# Mutating a minibinder against ribosomal protein bS6

The target was small ribosomal subunit protein bS6 from Verrucomicrobiae, or possibly one domain of it.

Target sequence: MKRKYEGVYVLKMQGQEEGVEEMVGSITKELESSGAALEQIDRLGRREFANTNHAKQSHGYYVQFQFEAEPAAIENVEARLKLNDQVMLQHYRRL

Starting binder sequence: SKRDLIKKALDVLERRLAKLAAGGGDEDDEDDDDEVETSSSYEFLKNLYYILQDSLKKGQDDTKIVRIILN

In silico complex, binder last:
């Protein structure tokens, strides 16, 4: 049974935002390959980190996805994206 | 006001961070079942807390971040 979720991702920036759209596409593919149905993507933009313990990154790009998925899909997507070094942080909430 | 919304968001973040930090002490807290805890959830929420705390200090608004916390 599918439920609505929100996933927020913090993406690495290489001083510019050009790689962000490529990563948005990759996250989309991971969600869809796990059976998620995307409903909304909101680009929240660049934010400065309060500390620098994020592999020398001073800023990250925040993007919010809303999607429907089975609860088990969250674990699979999280595990796959954790291996991608362009995804610094990920956080999920059931809507 | 926008300051009031930021303060509300900070209160929500404090409660969520406290729950994650407690780990196993959930006997009296049933209301955060909508969160899907991952290994990065604490650090993620902590970073949002600092972002909004800085915005409050500088008198700046961050409606998009506030919305994802309060929505």

The site lay mainly on the target's strands, where V8, V10, L44, Y62, L89 and H91 offered a packing surface and R47, K82, R93 and R94 supplied positive charge. The 71-residue binder met this surface with its second and third helices, while the acidic loop after its first helix ran along target residues Q90 to R94.

All structures and binding effects here came from computational prediction, not laboratory measurement. Each variant was compared with the reference, the best design up to that point.

## Variant 1: S40D

S40D was classified as affinity-enhancing in the prediction. At the start of helix 2, serine had packed against target L89 and hydrogen-bonded to the backbone of target Q90. Aspartate kept both contacts and added a salt bridge to target K82, which probably explained the gain. S40D was carried forward.

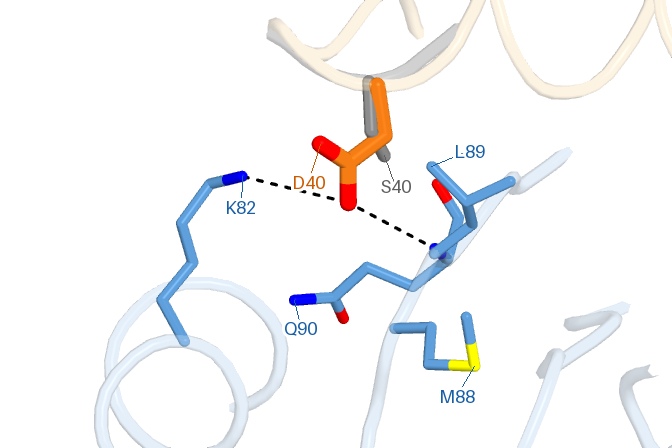
S40D is shown with target K82, M88, L89 and Q90, with the old side chain in gray, the new one in orange and target residues in blue. Each close-up shows one of several predicted models, with close polar atoms joined by dashes; the discussion ignores those that don't recur across predictions.

## Variant 2: Y50N

Under Y50N, predicted binding was far worse. The helix 2 tyrosine had rested against target A50, whereas the smaller asparagine only grazed target A50 and N51. Binder T38 and S41 also lost hydrogen bonds to the target, suggesting that the ring helped seat the helix. Y50 was retained.

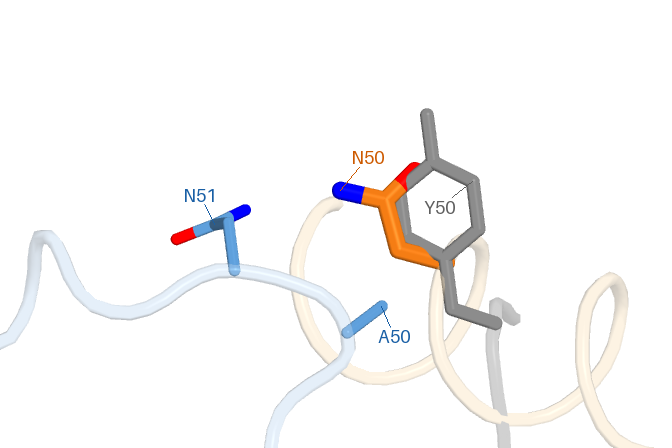
Y50N is shown with target A50 and N51.

## Variant 3: D34G

When introduced into the reference, D34G improved modelled binding. This loop aspartate had packed against target R94 and shared a backbone hydrogen bond with it. Glycine kept only the hydrogen bond, and binder T38 lost its bond to target Q90, so the contacts did not explain the gain. Greater backbone freedom or less crowding of negative charge may have helped. The reference became S40D/D34G.

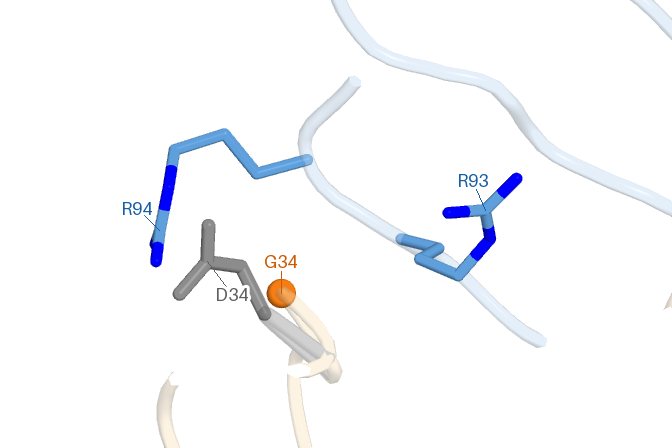
D34G is shown with target R93 and R94.

## Variant 4: D62P

The prediction classed D62P as strongly affinity-reducing. Aspartate, in the loop before helix 3, had formed a salt bridge with target R47, while proline made no lasting target contact. Packing of binder I51 against target R47 and binder F44 against target Y62 also disappeared. The salt bridge may therefore have held the arginine in a position that supported nearby packing. D62 was retained.

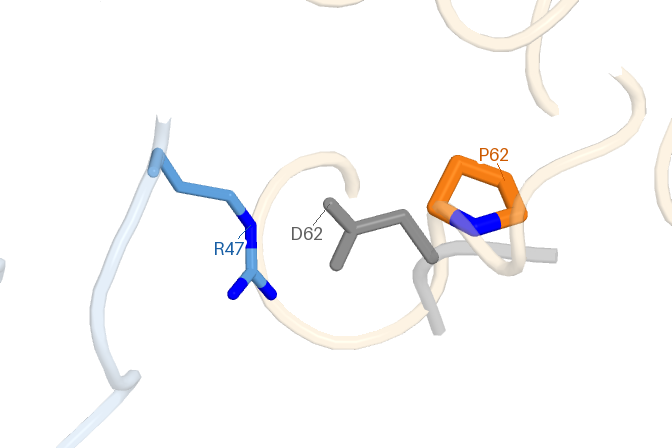
D62P is shown with target R47.

## Variant 5: D62Q

Under D62Q, computed binding was essentially unaffected. Glutamine replaced the salt bridge with a hydrogen bond and packing against the same target residue, R47. This suggested that a neutral polar side chain could serve here, provided it still engaged the arginine. The reference stayed the same.

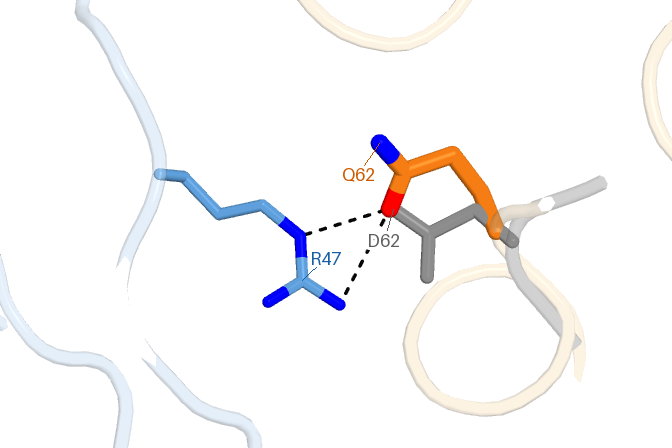
D62Q is shown with target R47.

## Variant 6: L10I

Introducing L10I had no appreciable effect on predicted binding. Neither leucine nor its branched isomer made a persistent target contact from this helix 1 position, consistent with a conservative change outside the interface. The mutation was not kept.

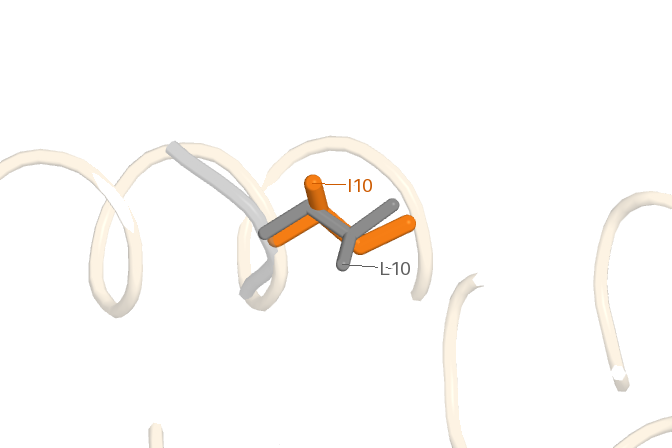
L10I is shown with no target residue near enough to draw.

## Variant 7: L45E

L45E was predicted to be affinity-reducing. The helix 2 leucine had packed against target H91, and glutamate kept that contact while adding a hydrogen bond. However, binder S41 lost its own bond to that histidine, and binder F44 lost contact with target Y62. The cost of placing a charge beside a hydrophobic patch may have outweighed the new bond. L45 was retained.

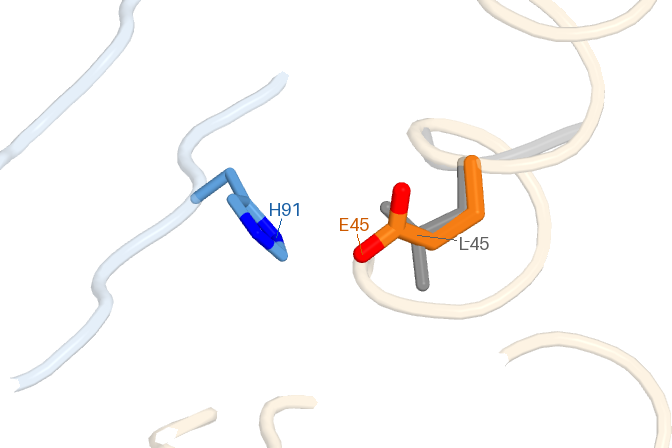
L45E is shown with target H91.

## Variant 8: E35V

Under E35V, modelled binding was better. The loop glutamate had packed against target H91, whereas valine lay against both H91 and R93. Binder D32 gained a salt bridge to target R94, the backbone of binder D33 bonded to target R93, and binder T38 regained its bond to target Q90, although binder S41 lost its bond to target H91. Valine favors an extended backbone and may have settled the loop along the target strand. The reference became S40D/D34G/E35V.

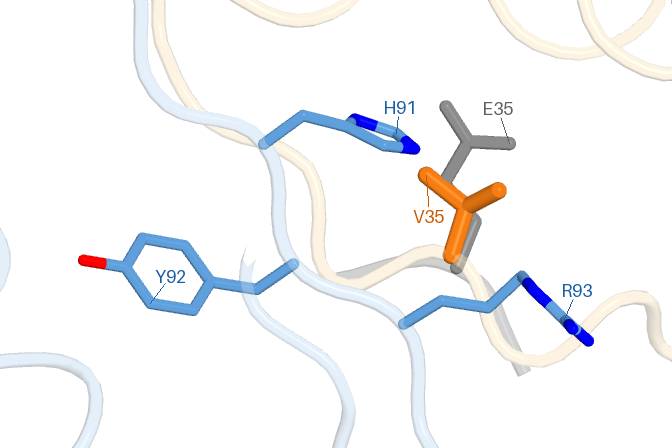
E35V is shown with target H91, Y92 and R93.

## Variant 9: D31E

In the new reference, D31E had no clear effect on computed binding. Neither acidic side chain held a target contact from this loop position. The backbone bond from binder D33 to target R93 disappeared without evident cost. D31 was retained.

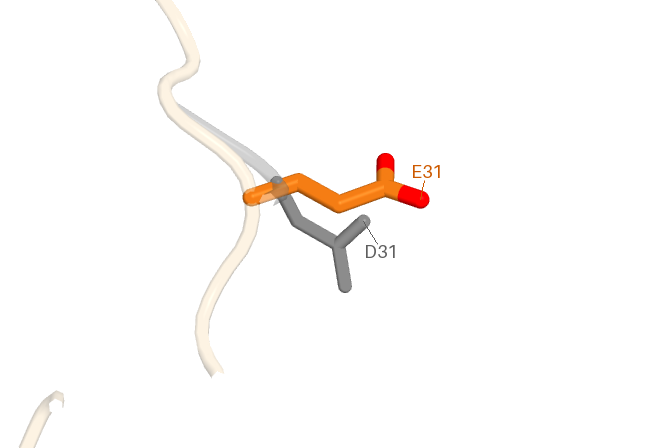
D31E is shown with no target residue near enough to draw.

## Variant 10: V36I

V36I was classified as affinity-neutral in the prediction. The loop valine had packed against target Y5 and Y92 and paired with the Y92 backbone. Isoleucine preserved all of this and also reached target I74, while binder T38 lost its bond to target Q90. The extra carbon fitted but brought no net benefit, so V36 stayed.

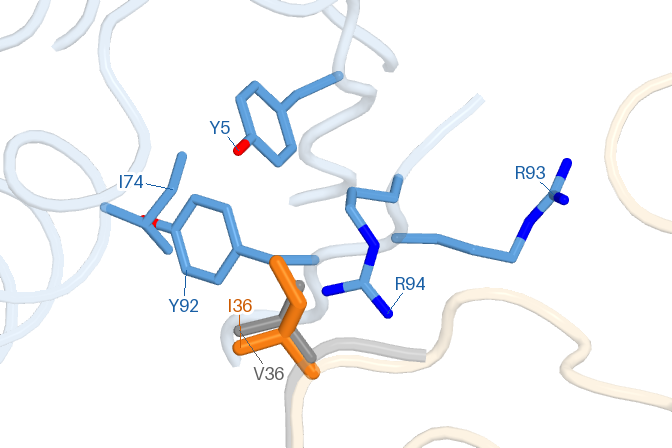
V36I is shown with target Y5, I74, Y92, R93 and R94.

## Variant 11: S39P

Under S39P, predicted binding was about the same. The serine just before helix 2 had hydrogen-bonded to target K82, whereas proline only brushed target E78 and K82. Either that bond contributed little or proline's rigidity may have compensated for it. The mutation was not kept.

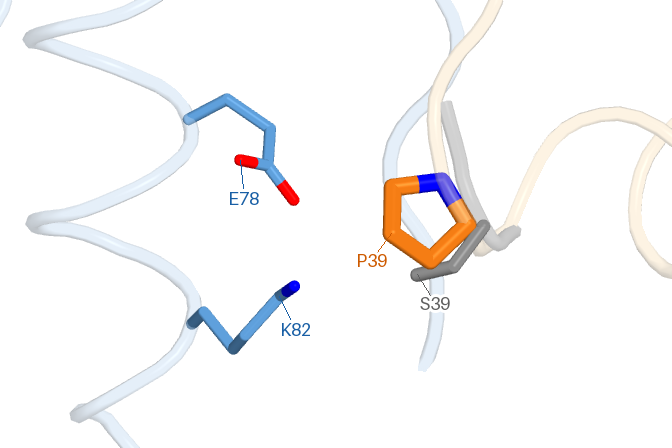
S39P is shown with target E78 and K82.

## Variant 12: E43Q

When introduced into helix 2, E43Q left modelled binding essentially unchanged. Glutamine kept the glutamate's packing against target H54 and L89 but lost its hydrogen bond to H54. Neither the charge nor that bond appeared essential. E43 remained in the reference.

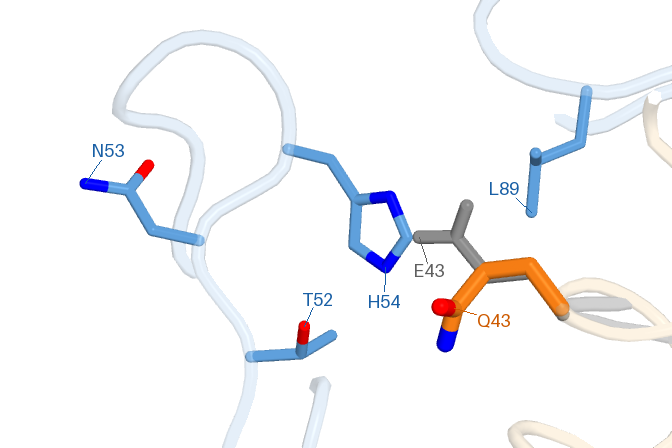
E43Q is shown with target T52, N53, H54 and L89.

## Variant 13: D62T

D62T was computed to be strongly affinity-reducing. Threonine gave up the salt bridge to target R47 and found no stable replacement. As with proline, binder I51 lost contact with target R47, and binder F44 with target Y62. Since glutamine had been tolerated, the likely problem was failure to engage the arginine, more than loss of charge. D62 was retained.

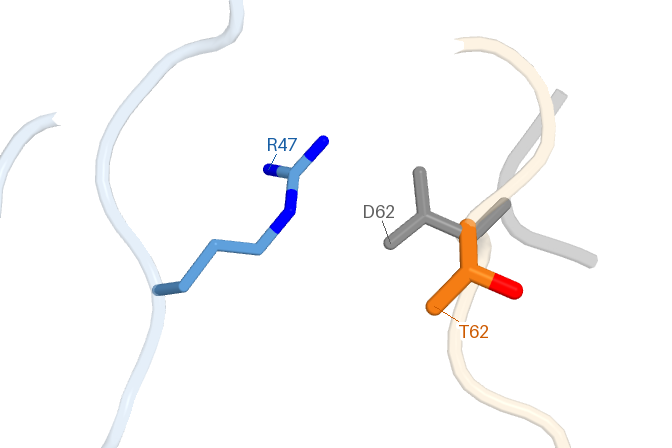
D62T is shown with target R47.

## Variant 14: E43D

Under E43D, predicted binding was largely unaffected. The shorter acid lost the contacts with target H54 and only skimmed target L89. Together with E43Q, this suggested that binder position 43 contributed little despite its place in the interface. The reference was unchanged.

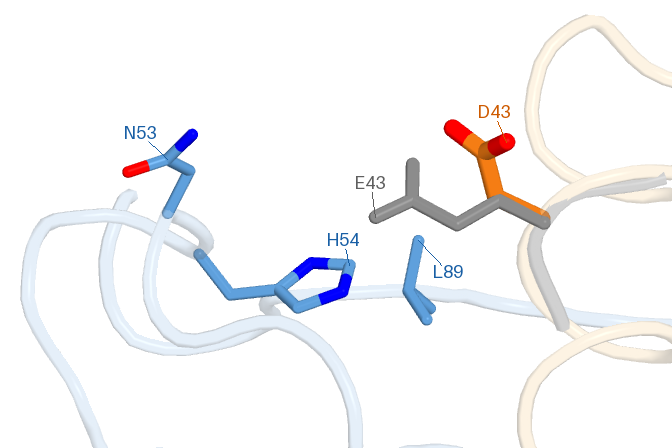
E43D is shown with target N53, H54 and L89.

## Variant 15: I68M

Introducing I68M had no clear effect on modelled binding. The helix 3 isoleucine had packed against target L44, and the longer methionine also reached target V8 and Q64. Losses elsewhere, including the salt bridge from binder K64 to target D42, may have offset the wider packing. I68 was retained.

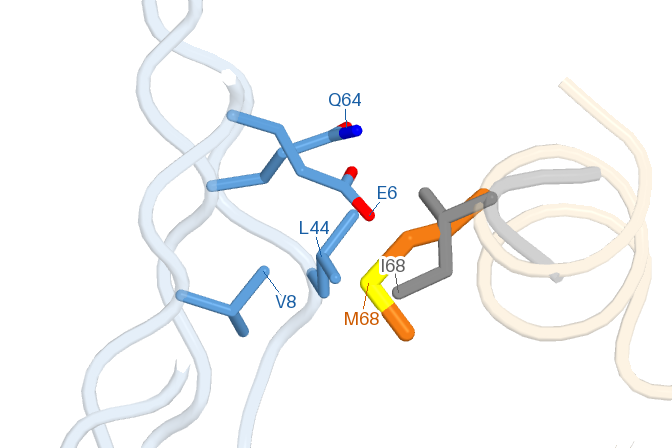
I68M is shown with target E6, V8, L44 and Q64.

## Variant 16: D32Y

The prediction classed D32Y as affinity-neutral. Tyrosine replaced the loop aspartate's salt bridge to target R94 with a glancing contact. Binder E27 formed a bridge to that arginine instead, suggesting that acids in this stretch could substitute for one another. The mutation was not kept.

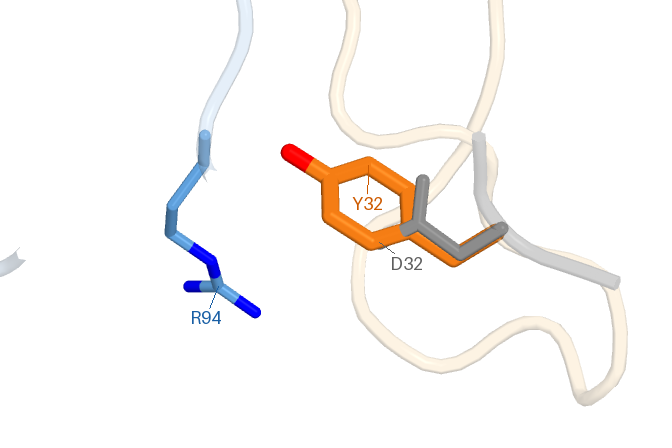
D32Y is shown with target R94.

## Variant 17: R16W

Under R16W, computed binding was worse. The helix 1 arginine had packed against target R93 despite their like charges. Tryptophan removed the charge and kept the packing, but binder D33 and T38 lost hydrogen bonds to the target, and binder L45 lost contact with target H91. Arginine may have supported the surrounding interface in a way the bulky ring could not. R16 was retained.

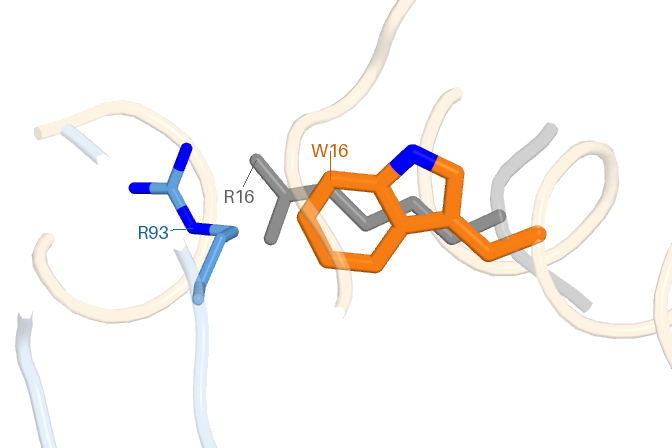
R16W is shown with target R93.

## Variant 18: R16H

When introduced at the same position, R16H greatly impaired predicted binding. The shorter histidine lost the arginine's contact with target R93. The binder D33 and T38 bonds again disappeared, as did packing of binder V36 against target Y5. Target R93 gained bonds to binder I68 and N71, hinting that it had shifted. Loss of packing at position 16 could explain why histidine cost more than tryptophan. R16 stayed.

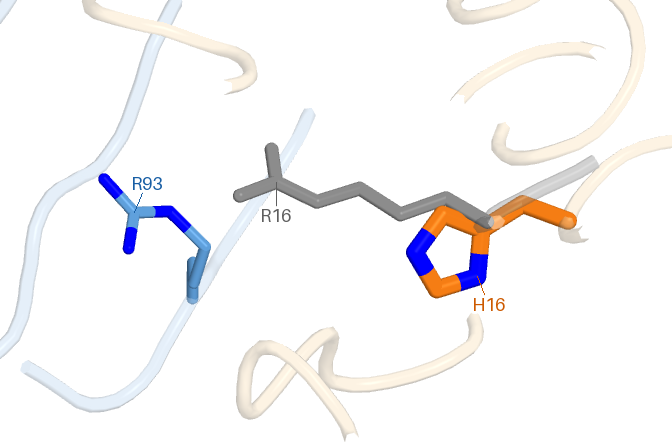
R16H is shown with target R93.

## Variant 19: N71D

N71D was predicted to be affinity-neutral. The terminal asparagine had hydrogen-bonded through its backbone to target R93, whereas aspartate made only marginal contact with it. Adding an opposite charge near the arginine produced no salt bridge, perhaps because the chain end was mobile. N71 was retained.

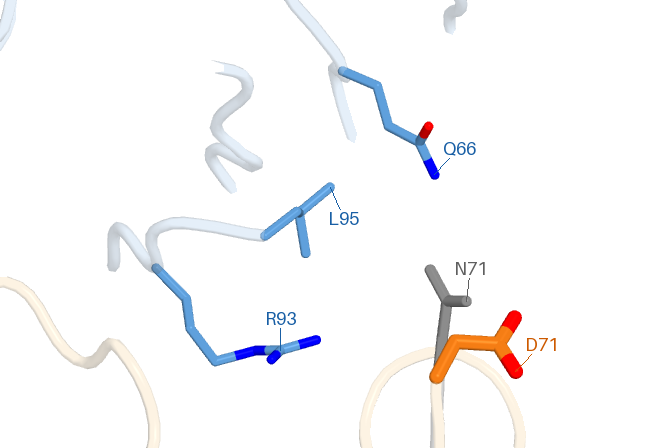
N71D is shown with target Q66, R93 and L95.

## Final design: S40D/D34G/E35V

The best design overall carried S40D/D34G/E35V. Its predicted binding was far better than that of the starting binder, and its interface was modelled with confidence.

Final binder sequence: SKRDLIKKALDVLERRLAKLAAGGGDEDDEDDDGVVETSDSYEFLKNLYYILQDSLKKGQDDTKIVRIILN

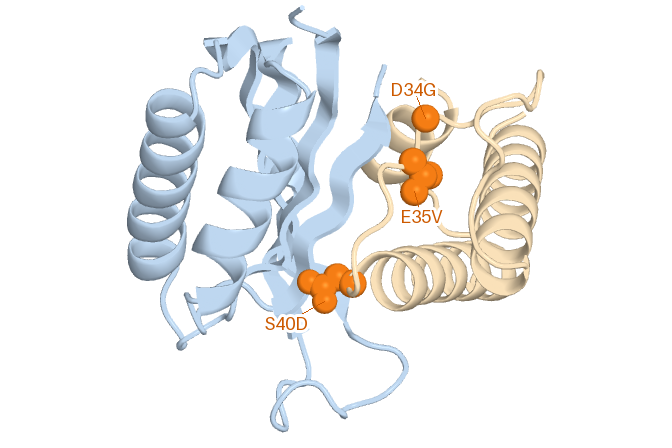
The final complex is shown with the target in pale blue, the binder in pale orange and the side chains changed by S40D/D34G/E35V as orange spheres.

## What the target wanted from a binder

The predictions favored a binder loop fitted along target Q90 to R94, with glycine at position 34, valine at 35, and valine or isoleucine at 36 against target Y5 and Y92. They also preferred aspartate to serine at binder position 40, although its salt bridge to target K82 was absent from the final model.

On helix 2, the favored design placed hydrophobic F44, L45, L48 and I51 over the target's strands and aromatic Y50 against target A50. Of these, only L45 and Y50 were tested. Binder position 62 appeared to need a side chain able to engage target R47, as aspartate and glutamine did. Arginine was the best residue tried at binder position 16, despite the neighboring charge of target R93.

The predictions argued against proline or threonine at binder position 62, asparagine at 50, glutamate at 45, and histidine or tryptophan at 16. Binder positions 10, 31, 32, 39, 43 and 71 tolerated the mutations tried, and extra packing at 36 or 68 brought no computed gain.